# Design review: a nanobody against ribosomal protein eS17

The target was eS17, a protein of the small ribosomal subunit, from a Nitrososphaerota archaeon. The sequence used may represent a single domain.

Target sequence: MILNRVKKHSTELLNKYPDKFNVDFQQNKKIIDEIAKVRSKELRNQIAGYIASYINKQTKEQNKKIEEDIDQT

Starting nanobody (VHH, 122 residues): DVQLVESGGGSVQAGGSLRLSCAASGRISNYNYMAWFRQAPGKEREFVVAINMVDGTTSYADSVKGRFTISVDNAKDTVYLQMNSLKPEDTAVYYCAAIKLVGLGGRLKYYWGLGTQVTVSS

Predicted complex (target, then binder):
């Protein structure tokens, strides 16, 4: 069950560090450990999982956009 | 930031084949897409093909469907473009791109290679 707390922290991290995260859950765990002080290992894992899932969903939604758009720098 | 270096370009007669390589300085599996674009003299850069690194689906520009094939080797962090049945219209500088979703709202950041020239003679 995803808590509002997990979503809120994940959104804050994506806003603050927009280019730090990627599709890989294991890398996202390491990234969170480097940039945030999350007291609970369980909460850190939930945040890492939420971010990976969000990126995966956005990737699927973007497939058509890449065909039509060549530069968004 | 990833660095991308293309190779395998050159001159070929119409109907010929070339295979382009794109060597990455980092893990290509960390990116949402790997792609090839091309730019002919005096024209805007145009999409050729992309591979979704999450689910493996591919998308080709209509002008290259059936002739070009993208593939990846995750172990070598290398992307390939097999180009068959080449036409003079395929003459361009070919660019490899790594594409990453950044932040919220589906924004994309592109990391471009240096490009490799492909010339197709009649």
């Amino acid at each position: 069950m995803i808590l509002n707390r997990v979503k809120k922290h994940s959104t804050e991290l994506l806003n603050k560090y927009p280019d730090k995260f990627n599709v890989d859950f294991q890398q996202n765990k390491k990234i969170i450990d480097e940039i945030a002080k999350v007291r609970s290992k369980e909460l850190r894992n939930q945040i890492a999982g939420y971010i990976a899932s969000y990126i995966n969903k956005q990737t699927k939604e973007q497939n058509k956009k890449i065909e039509e758009d060549i530069d968004q720098t | 930031d990833v660095q991308l270096v293309e190779s395998g370009g050159g001159s070929v007669q119409a109907g010929g084949s070339l295979r382009l390589s794109c060597a990455a300085s980092g893990r290509i599996s960390n990116y949402n897409y790997m792609a090839w674009f091309r730019q002919a003299p005096g024209k805007e850069r145009e999409f050729v093909v992309a591979i979704n690194m999450v689910d493996g689906t591919t998308s080709y520009a209509d002008s290259v469907k059936g002739r070009f094939t993208i593939s990846v080797d995750n172990a070598k962090d290398t992307v390939y473009l097999q180009m068959n049945s080449l036409k003079p219209e395929d003459t361009a500088v070919y660019y490899c791109a790594a594409i990453k979703l950044v932040g919220l709202g589906g924004r994309l950041k592109y990391y471009w290679g240096l490009g490799t020239q492909v010339t197709v003679s009649s």

The site took in helical residues, including T11, L14 and much of the stretch from Y54 to Q62, along with loops at P18 to V23 and N63 to T73. Numbering is sequential along each chain and follows no antibody scheme.

Every structure and binding effect described here was computed, not measured. A script chose the changes, all in the nanobody, and each step was compared with the running best. The starting design had no reliably modelled position on the target.

## 1. N30S and R107Y

Predicted effect on affinity of N30S in CDR1 with R107Y in CDR3: essentially none. Neither version settled into a dependable pose, so shortening an amide and trading a charge for a ring could not be judged by contacts. The starting design remained the running best.

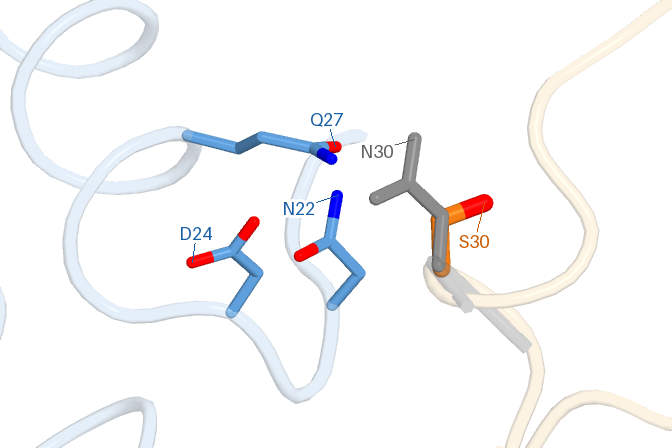
N30S near target N22, D24 and Q27, with the old side chain in gray, the new one in orange and target residues in blue. The close-ups each come from a single predicted structure, whose polar contacts are dashed; the text goes by what most predictions agree on, which may be fewer bonds.

## 2. Y33G, S59H and K100V

For Y33G in CDR1, S59H in CDR2 and K100V in CDR3, the predicted verdict was an impaired binder. The set removed a ring and a positive charge and enlarged a serine. With placement uncertain before and after, no contact explained the decline.

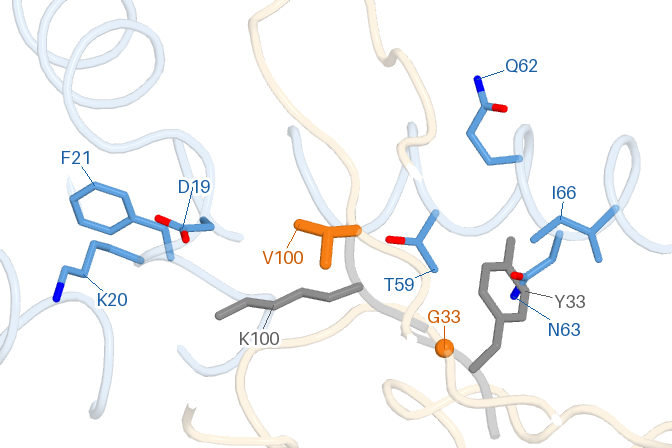
Y33G and K100V with target D19, F21, T59, Q62, N63 and I66.

## 3. N32D, Y33F and G106L

The variant with N32D and Y33F in CDR1 and G106L in CDR3 showed reduced predicted binding. It added an acid, removed a hydroxyl and put a bulky side chain on a flexible position. The complex again remained undefined, leaving the cause open.

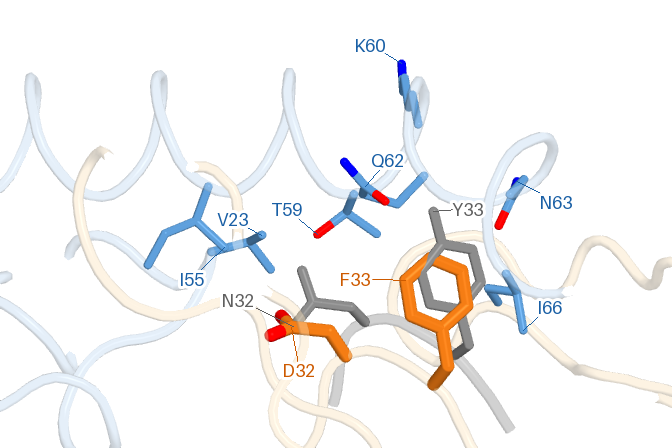
Y33F and N32D with target V23, T59, Q62, N63 and I66.

## 4. Y33K, N52Q, G105V and Y110K

Expected effect on affinity of Y33K in CDR1, N52Q in CDR2, and G105V and Y110K in CDR3: detrimental. Two aromatic rings gave way to flexible, charged lysines, but there was no trustworthy interface in which to assess them. The starting design was retained.

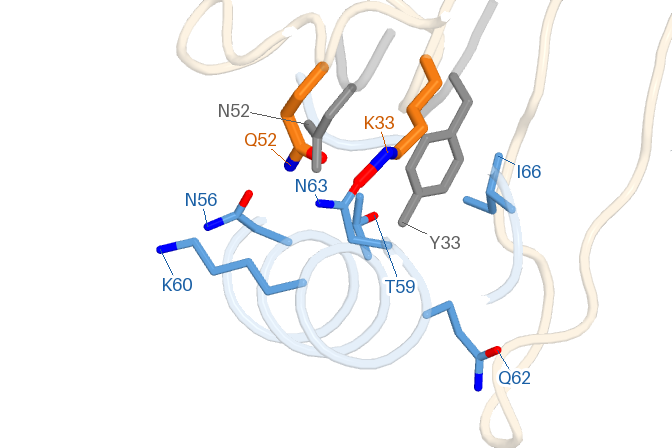
Y33K and N52Q with target N56, T59, K60, Q62, N63 and I66.

## 5. Y33F, V102I and L108R

For Y33F in CDR1 with V102I and L108R in CDR3, the computed verdict was a greatly improved binder. A well-defined pose appeared. Binder F33 lay against target T59, Q62, N63 and I66, and binder I102 against P18 and D19. Binder R108 formed a salt bridge with D69, hydrogen-bonded to Q72 and the K65 backbone, and rested on I66.

Arginine offers a charged, hydrogen-bonding tip that leucine lacks, which plausibly suited this acidic loop. No change was isolated, however, and Y33F had not sufficed with its partners in step 3. All three entered the running best.

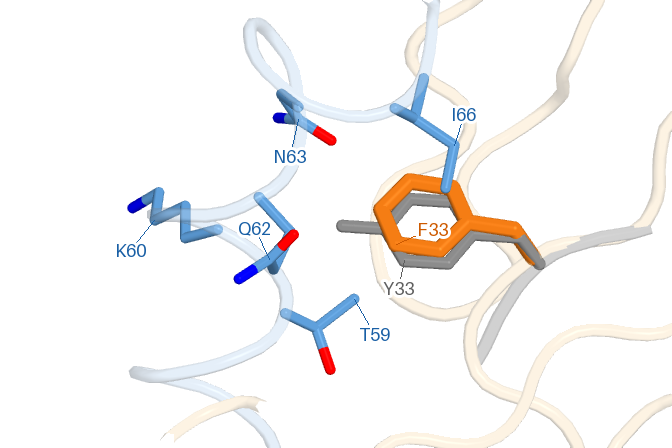
Y33F with target T59, K60, Q62, N63 and I66.

## 6. A50V, D55I, T57L and G106T

The variant with A50V, D55I and T57L in CDR2 and G106T in CDR3 showed weaker predicted binding. Binder V50 still met target I66, but I55 and L57 made no lasting contact, and binder T57 and N52 no longer supplied their packing against N63. Position 106 lost its backbone hydrogen bond to Q62, although G105 and R108 gained bonds there. The greasier side chains may have fitted poorly beside polar N63.

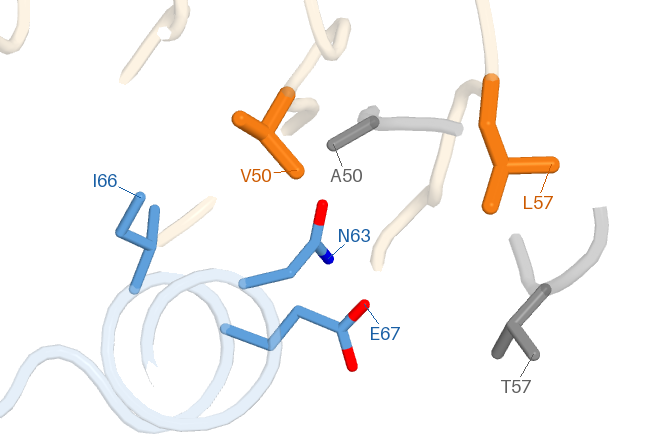
A50V and T57L with target N63, I66 and E67.

## 7. G106A and Y110R

Predicted effect on affinity of G106A and Y110R, both in CDR3: detrimental. Binder R110 kept the tyrosine's contact with target I70, adding a salt bridge to D69 and a hydrogen bond to the I70 backbone. A106 only grazed Q58 and Q62, without the glycine's backbone bond, though R108 gained a bond to Q62. An extra charge pair did not guarantee a better design.

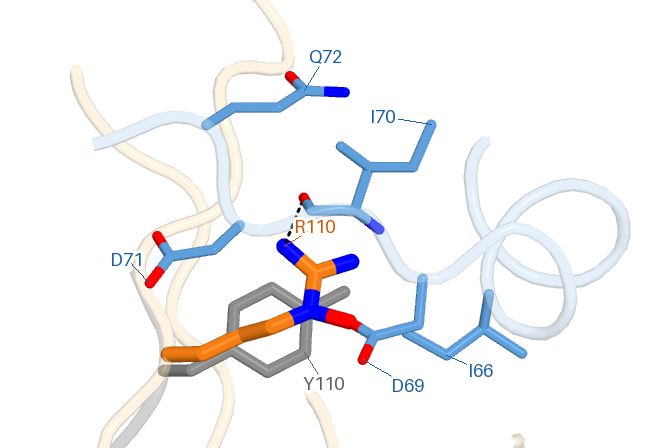
Y110R with target I66, D69, I70, D71 and Q72.

## 8. D55E, G103L and Y110M

For D55E in CDR2 with G103L and Y110M in CDR3, the modelled verdict was a severely impaired binder. The pose became unreliable. Previously, binder G103 had made a backbone-to-backbone hydrogen bond with target P18, Y110 had rested on I70, and D55 had only brushed K60 and N63. Leucine may have disturbed a loop shape that glycine allowed, but the other changes could also have contributed.

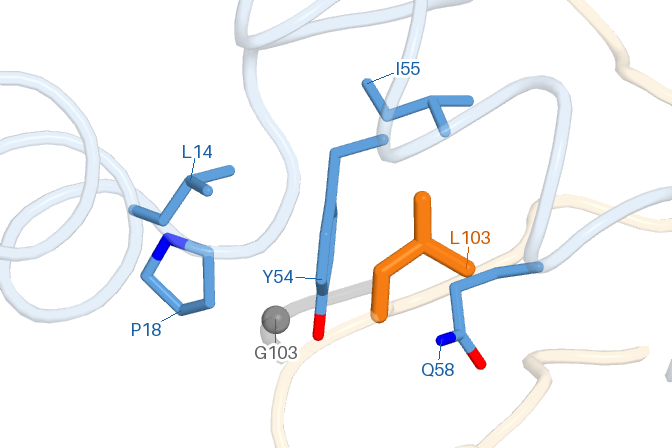
G103L with target L14, P18, Y54, I55 and Q58.

## 9. N30S and Y110A

The variant with N30S in CDR1 and Y110A in CDR3 showed reduced predicted binding. Binder S30 stayed against target N22 but lacked the asparagine's hydrogen bond to Q27. A110 only skimmed I70 and D71, while binder I99 picked up contact with I70. The backbone bond to target Y54 moved from L104 to G105. In this setting, the smaller side chains apparently gave up more than the rearrangement recovered.

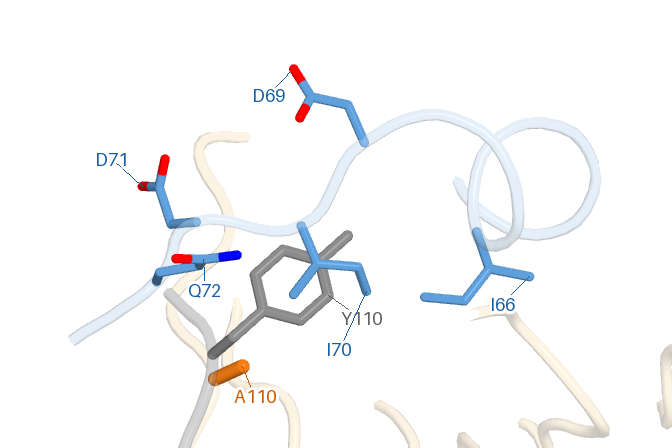
Y110A with target I66, D69, I70, D71 and Q72.

## 10. G103K and Y110N

Expected effect on affinity of G103K and Y110N in CDR3: detrimental. The nanobody could no longer be placed with confidence. As in step 8, the glycine bonded to target P18 and the ring covering I70 were replaced together, so their roles could not be separated.

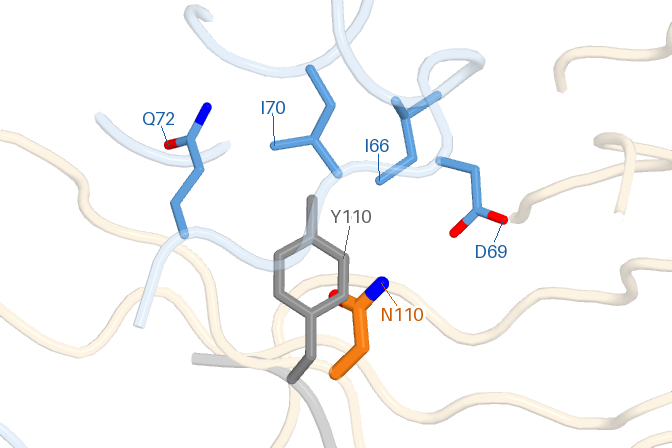
Y110N with target I66, D69, I70 and Q72.

## 11. G103E, G106I, R108H and Y110R

For G103E, G106I, R108H and Y110R, all in CDR3, the predicted verdict was an impaired binder. Binder E103 made a backbone bond to target D19 in place of P18, so a pose was possible without glycine there. I106 lost hold of the target. H108 hydrogen-bonded to Q62 but lacked the arginine's links to D69 by salt bridge and to Q72, as might be expected of a shorter, mostly neutral side chain.

Binder R110 bonded to the backbones of I66 and D69. In CDR2, D55 and S59 gained contacts, while N52 and T57 lost their packing on N63.

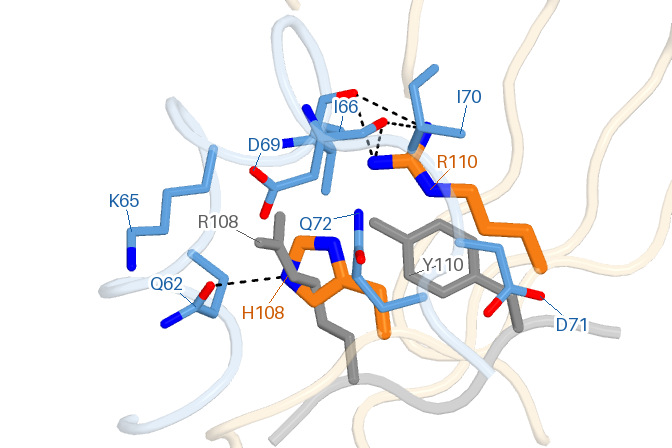
R108H and Y110R with target Q62, K65, I66, D69, I70 and Q72.

## 12. L101Y, G106S, R107Y and Y110T

The variant with L101Y, G106S, R107Y and Y110T in CDR3 showed sharply reduced predicted binding, and no credible pose remained. Binder L101 had sat against target Q58, T59 and Q62, where a tyrosine may have been too large. The changes also involved the residues that met Q62, I70 and, faintly, Q72, so the blame stayed unassigned.

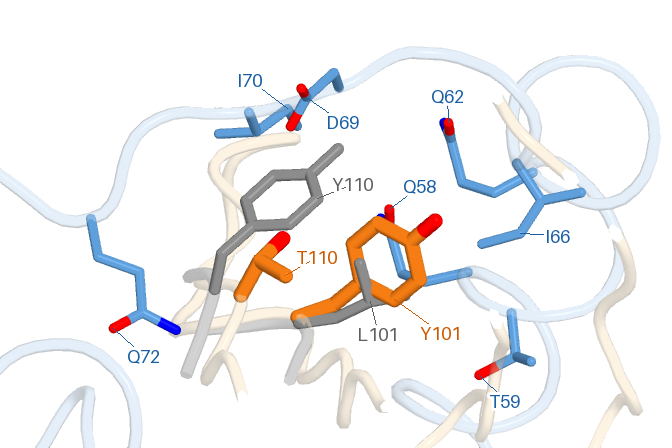
L101Y and Y110T with target Q58, T59, Q62, I66 and I70.

## 13. V54I, D55E, L101N and K109Q

Computed effect on affinity of V54I and D55E in CDR2 with L101N and K109Q in CDR3: strongly detrimental. The binding mode became uncertain. Binder V54 had nestled against target V23, N56 and T59, whereas D55 and K109 had been peripheral. Together with step 12, this suggested that the helix favored leucine's size and nonpolar surface at 101, although neither step tested it alone.

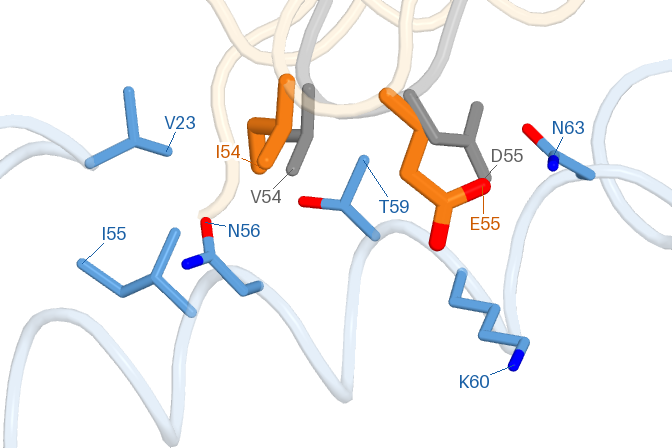
V54I and D55E with target V23, N56, T59, K60 and N63.

## 14. N32A, I99V and R108L

For N32A in CDR1 with I99V and R108L in CDR3, the predicted verdict was an impaired binder. Binder A32 still touched target T59 but lost the hydrogen bond, and V99 kept its contact with I66. L108 made only glancing contacts, giving up the D69 salt bridge and the bonds to K65 and Q72. That was the largest visible loss and the likeliest cause.

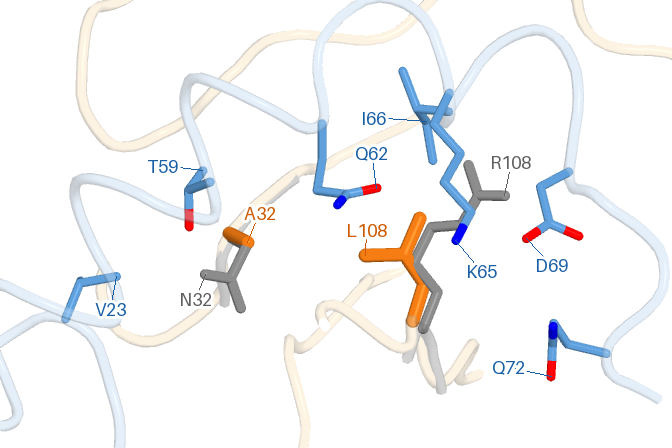
R108L and N32A with target T59, Q62, K65, I66, D69 and Q72.

## 15. V54I and R108L

The variant with V54I in CDR2 and R108L in CDR3 showed lower predicted binding. Binder I54 met the same target residues as the valine. L108 lay against Q62 and I66 without any of the arginine's polar bonds, and CDR2 lost packing on N63 and I66 while gaining contact with E67. All three replacements of R108 had now accompanied a decline, supporting a role for its charge and reach.

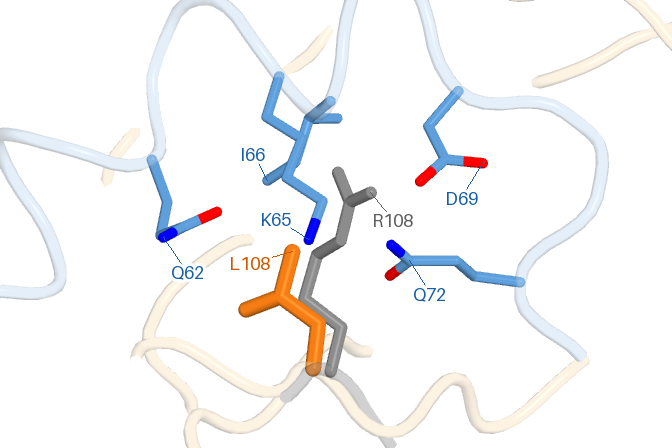
R108L with target Q62, K65, I66, D69 and Q72.

## 16. I99Y, K100E, L104V and R107Q

Predicted effect on affinity of I99Y, K100E, L104V and R107Q in CDR3: strongly detrimental. No dependable pose survived. Binder K100 had hydrogen-bonded to the backbones of target D19 and F21; glutamate cannot donate such bonds and could be repelled by D19. Tyrosine may also have crowded target I66, and valine may have fallen short of L14 and Y54, which L104 had reached.

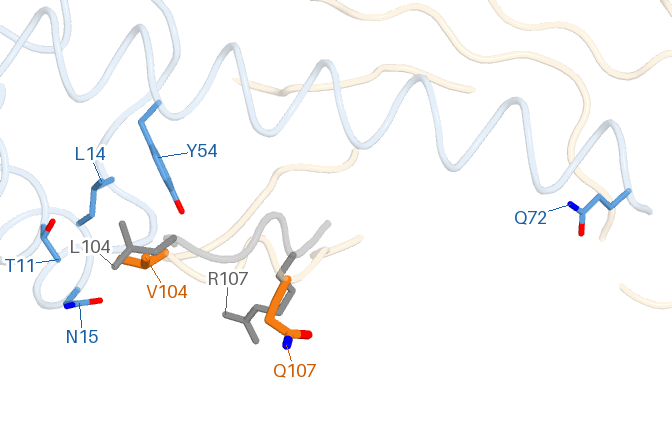
L104V and R107Q with target T11, L14, N15, Y54 and Q72.

## 17. N30S, N32A, G106M and Y110A

For N30S and N32A in CDR1 with G106M and Y110A in CDR3, the predicted verdict was an improved binder. Binder M106 lay against target Y54, I55 and Q58 while keeping the backbone bond to Q62. S30 and A110 made backbone-to-backbone bonds with V23 and D71, respectively. The CDR1 side-chain bonds to Q27 and T59 disappeared, as did L104's packing on Y54, but CDR2 gained contacts with T59, K60 and N63.

Since N30S with Y110A had fared worse in step 9, adding N32A and G106M made the difference. Methionine seemed the likelier contributor, its long, flexible chain reaching a nonpolar patch on which A, T and I at 106 had not settled. All four changes were carried forward.

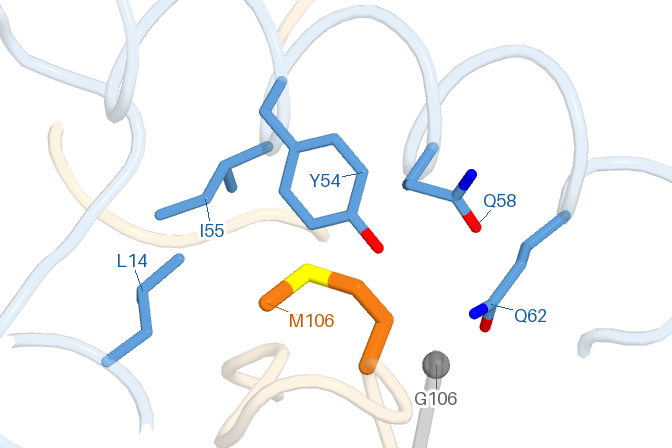
G106M with target L14, Y54, I55, Q58 and Q62.

## 18. T57K and I99V

The variant with T57K in CDR2 and I99V in CDR3 showed greatly improved predicted binding. Binder K57 had less contact with target N63 than the threonine, while V99 met I70 as well as I66. R108 regained the D69 salt bridge, lost its bond to the K65 backbone and moved a backbone pairing from D71 to Q72. R107 traded a salt bridge with D71 for packing on Q72.

The smaller valine may have let the target loop settle closer, but I99V had also been part of the decline in step 14, and the contacts did not fully explain so large a gain. Both changes joined the running best.

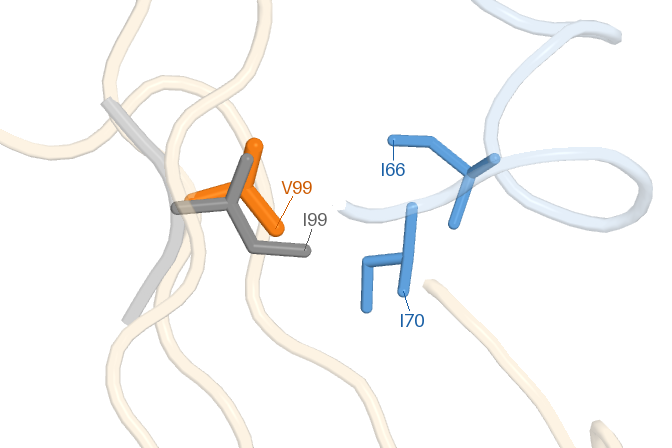
I99V with target I66 and I70.

## 19. S30Y, D55S, L104M and R107Q

Expected effect on affinity of S30Y in CDR1, D55S in CDR2, and L104M and R107Q in CDR3: strongly detrimental. Binder Y30 added contacts with target D24 and Q27, but S55 lost the hydrogen bond to N63, M104 exchanged packing on N15 for Y54, and Q107 let go of Q72. M106 also lost its bond to Q62, and R108 its bonds to the D69 and Q72 backbones. Loosening of CDR3 probably outweighed the CDR1 gains, and the set was dropped.

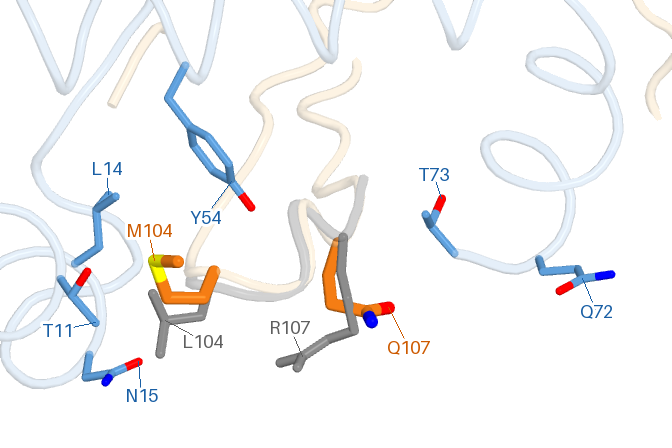
L104M and R107Q with target T11, L14, N15, Y54 and Q72.

## The final design and what the target favors

The best design came from step 18 and combined N30S, N32A, Y33F, T57K, I99V, V102I, G106M, L108R and Y110A. It had a confidently modelled interface and was predicted to bind far better than the start.

Final sequence: DVQLVESGGGSVQAGGSLRLSCAASGRISSYAFMAWFRQAPGKEREFVVAINMVDGKTSYADSVKGRFTISVDNAKDTVYLQMNSLKPEDTAVYYCAAVKLIGLGMRRKAYWGLGTQVTVSS

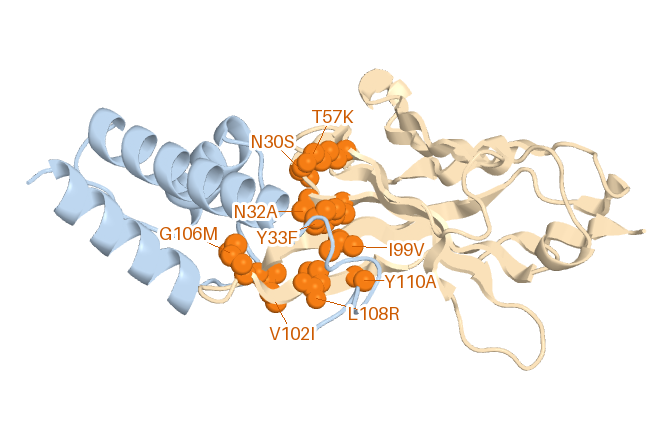
The whole final complex, with the target in pale blue, the binder in pale orange and side chains that differ from the start as orange spheres.

The predictions favored nonpolar side chains along the target helix from Y54 to Q62: binder F33, V54, L101 and a flexible M106. Beside them, binder L104 covered T11, L14 and N15, while N52 and D55 supplied hydrogen bonds to N63. At target P18 and D19, the favored arrangement was a hydrogen-bond donor at K100, packing from I102 and a backbone bond from G103.

In the target's C-terminal loop, the models favored arginine at binder 108 to pair with D69 and bond to Q62 and Q72. Target I66 and I70 were covered by compact A50, V99 and A110, helped by framework F37 and W112.

The predictions argued against replacing R108, L101 or G103, reversing the charge at 100, or putting greasy residues at 55 and 57. Because changes always came in groups, these preferences remain inferences, and steps 9 and 17 showed that the same changes could fare differently with different partners.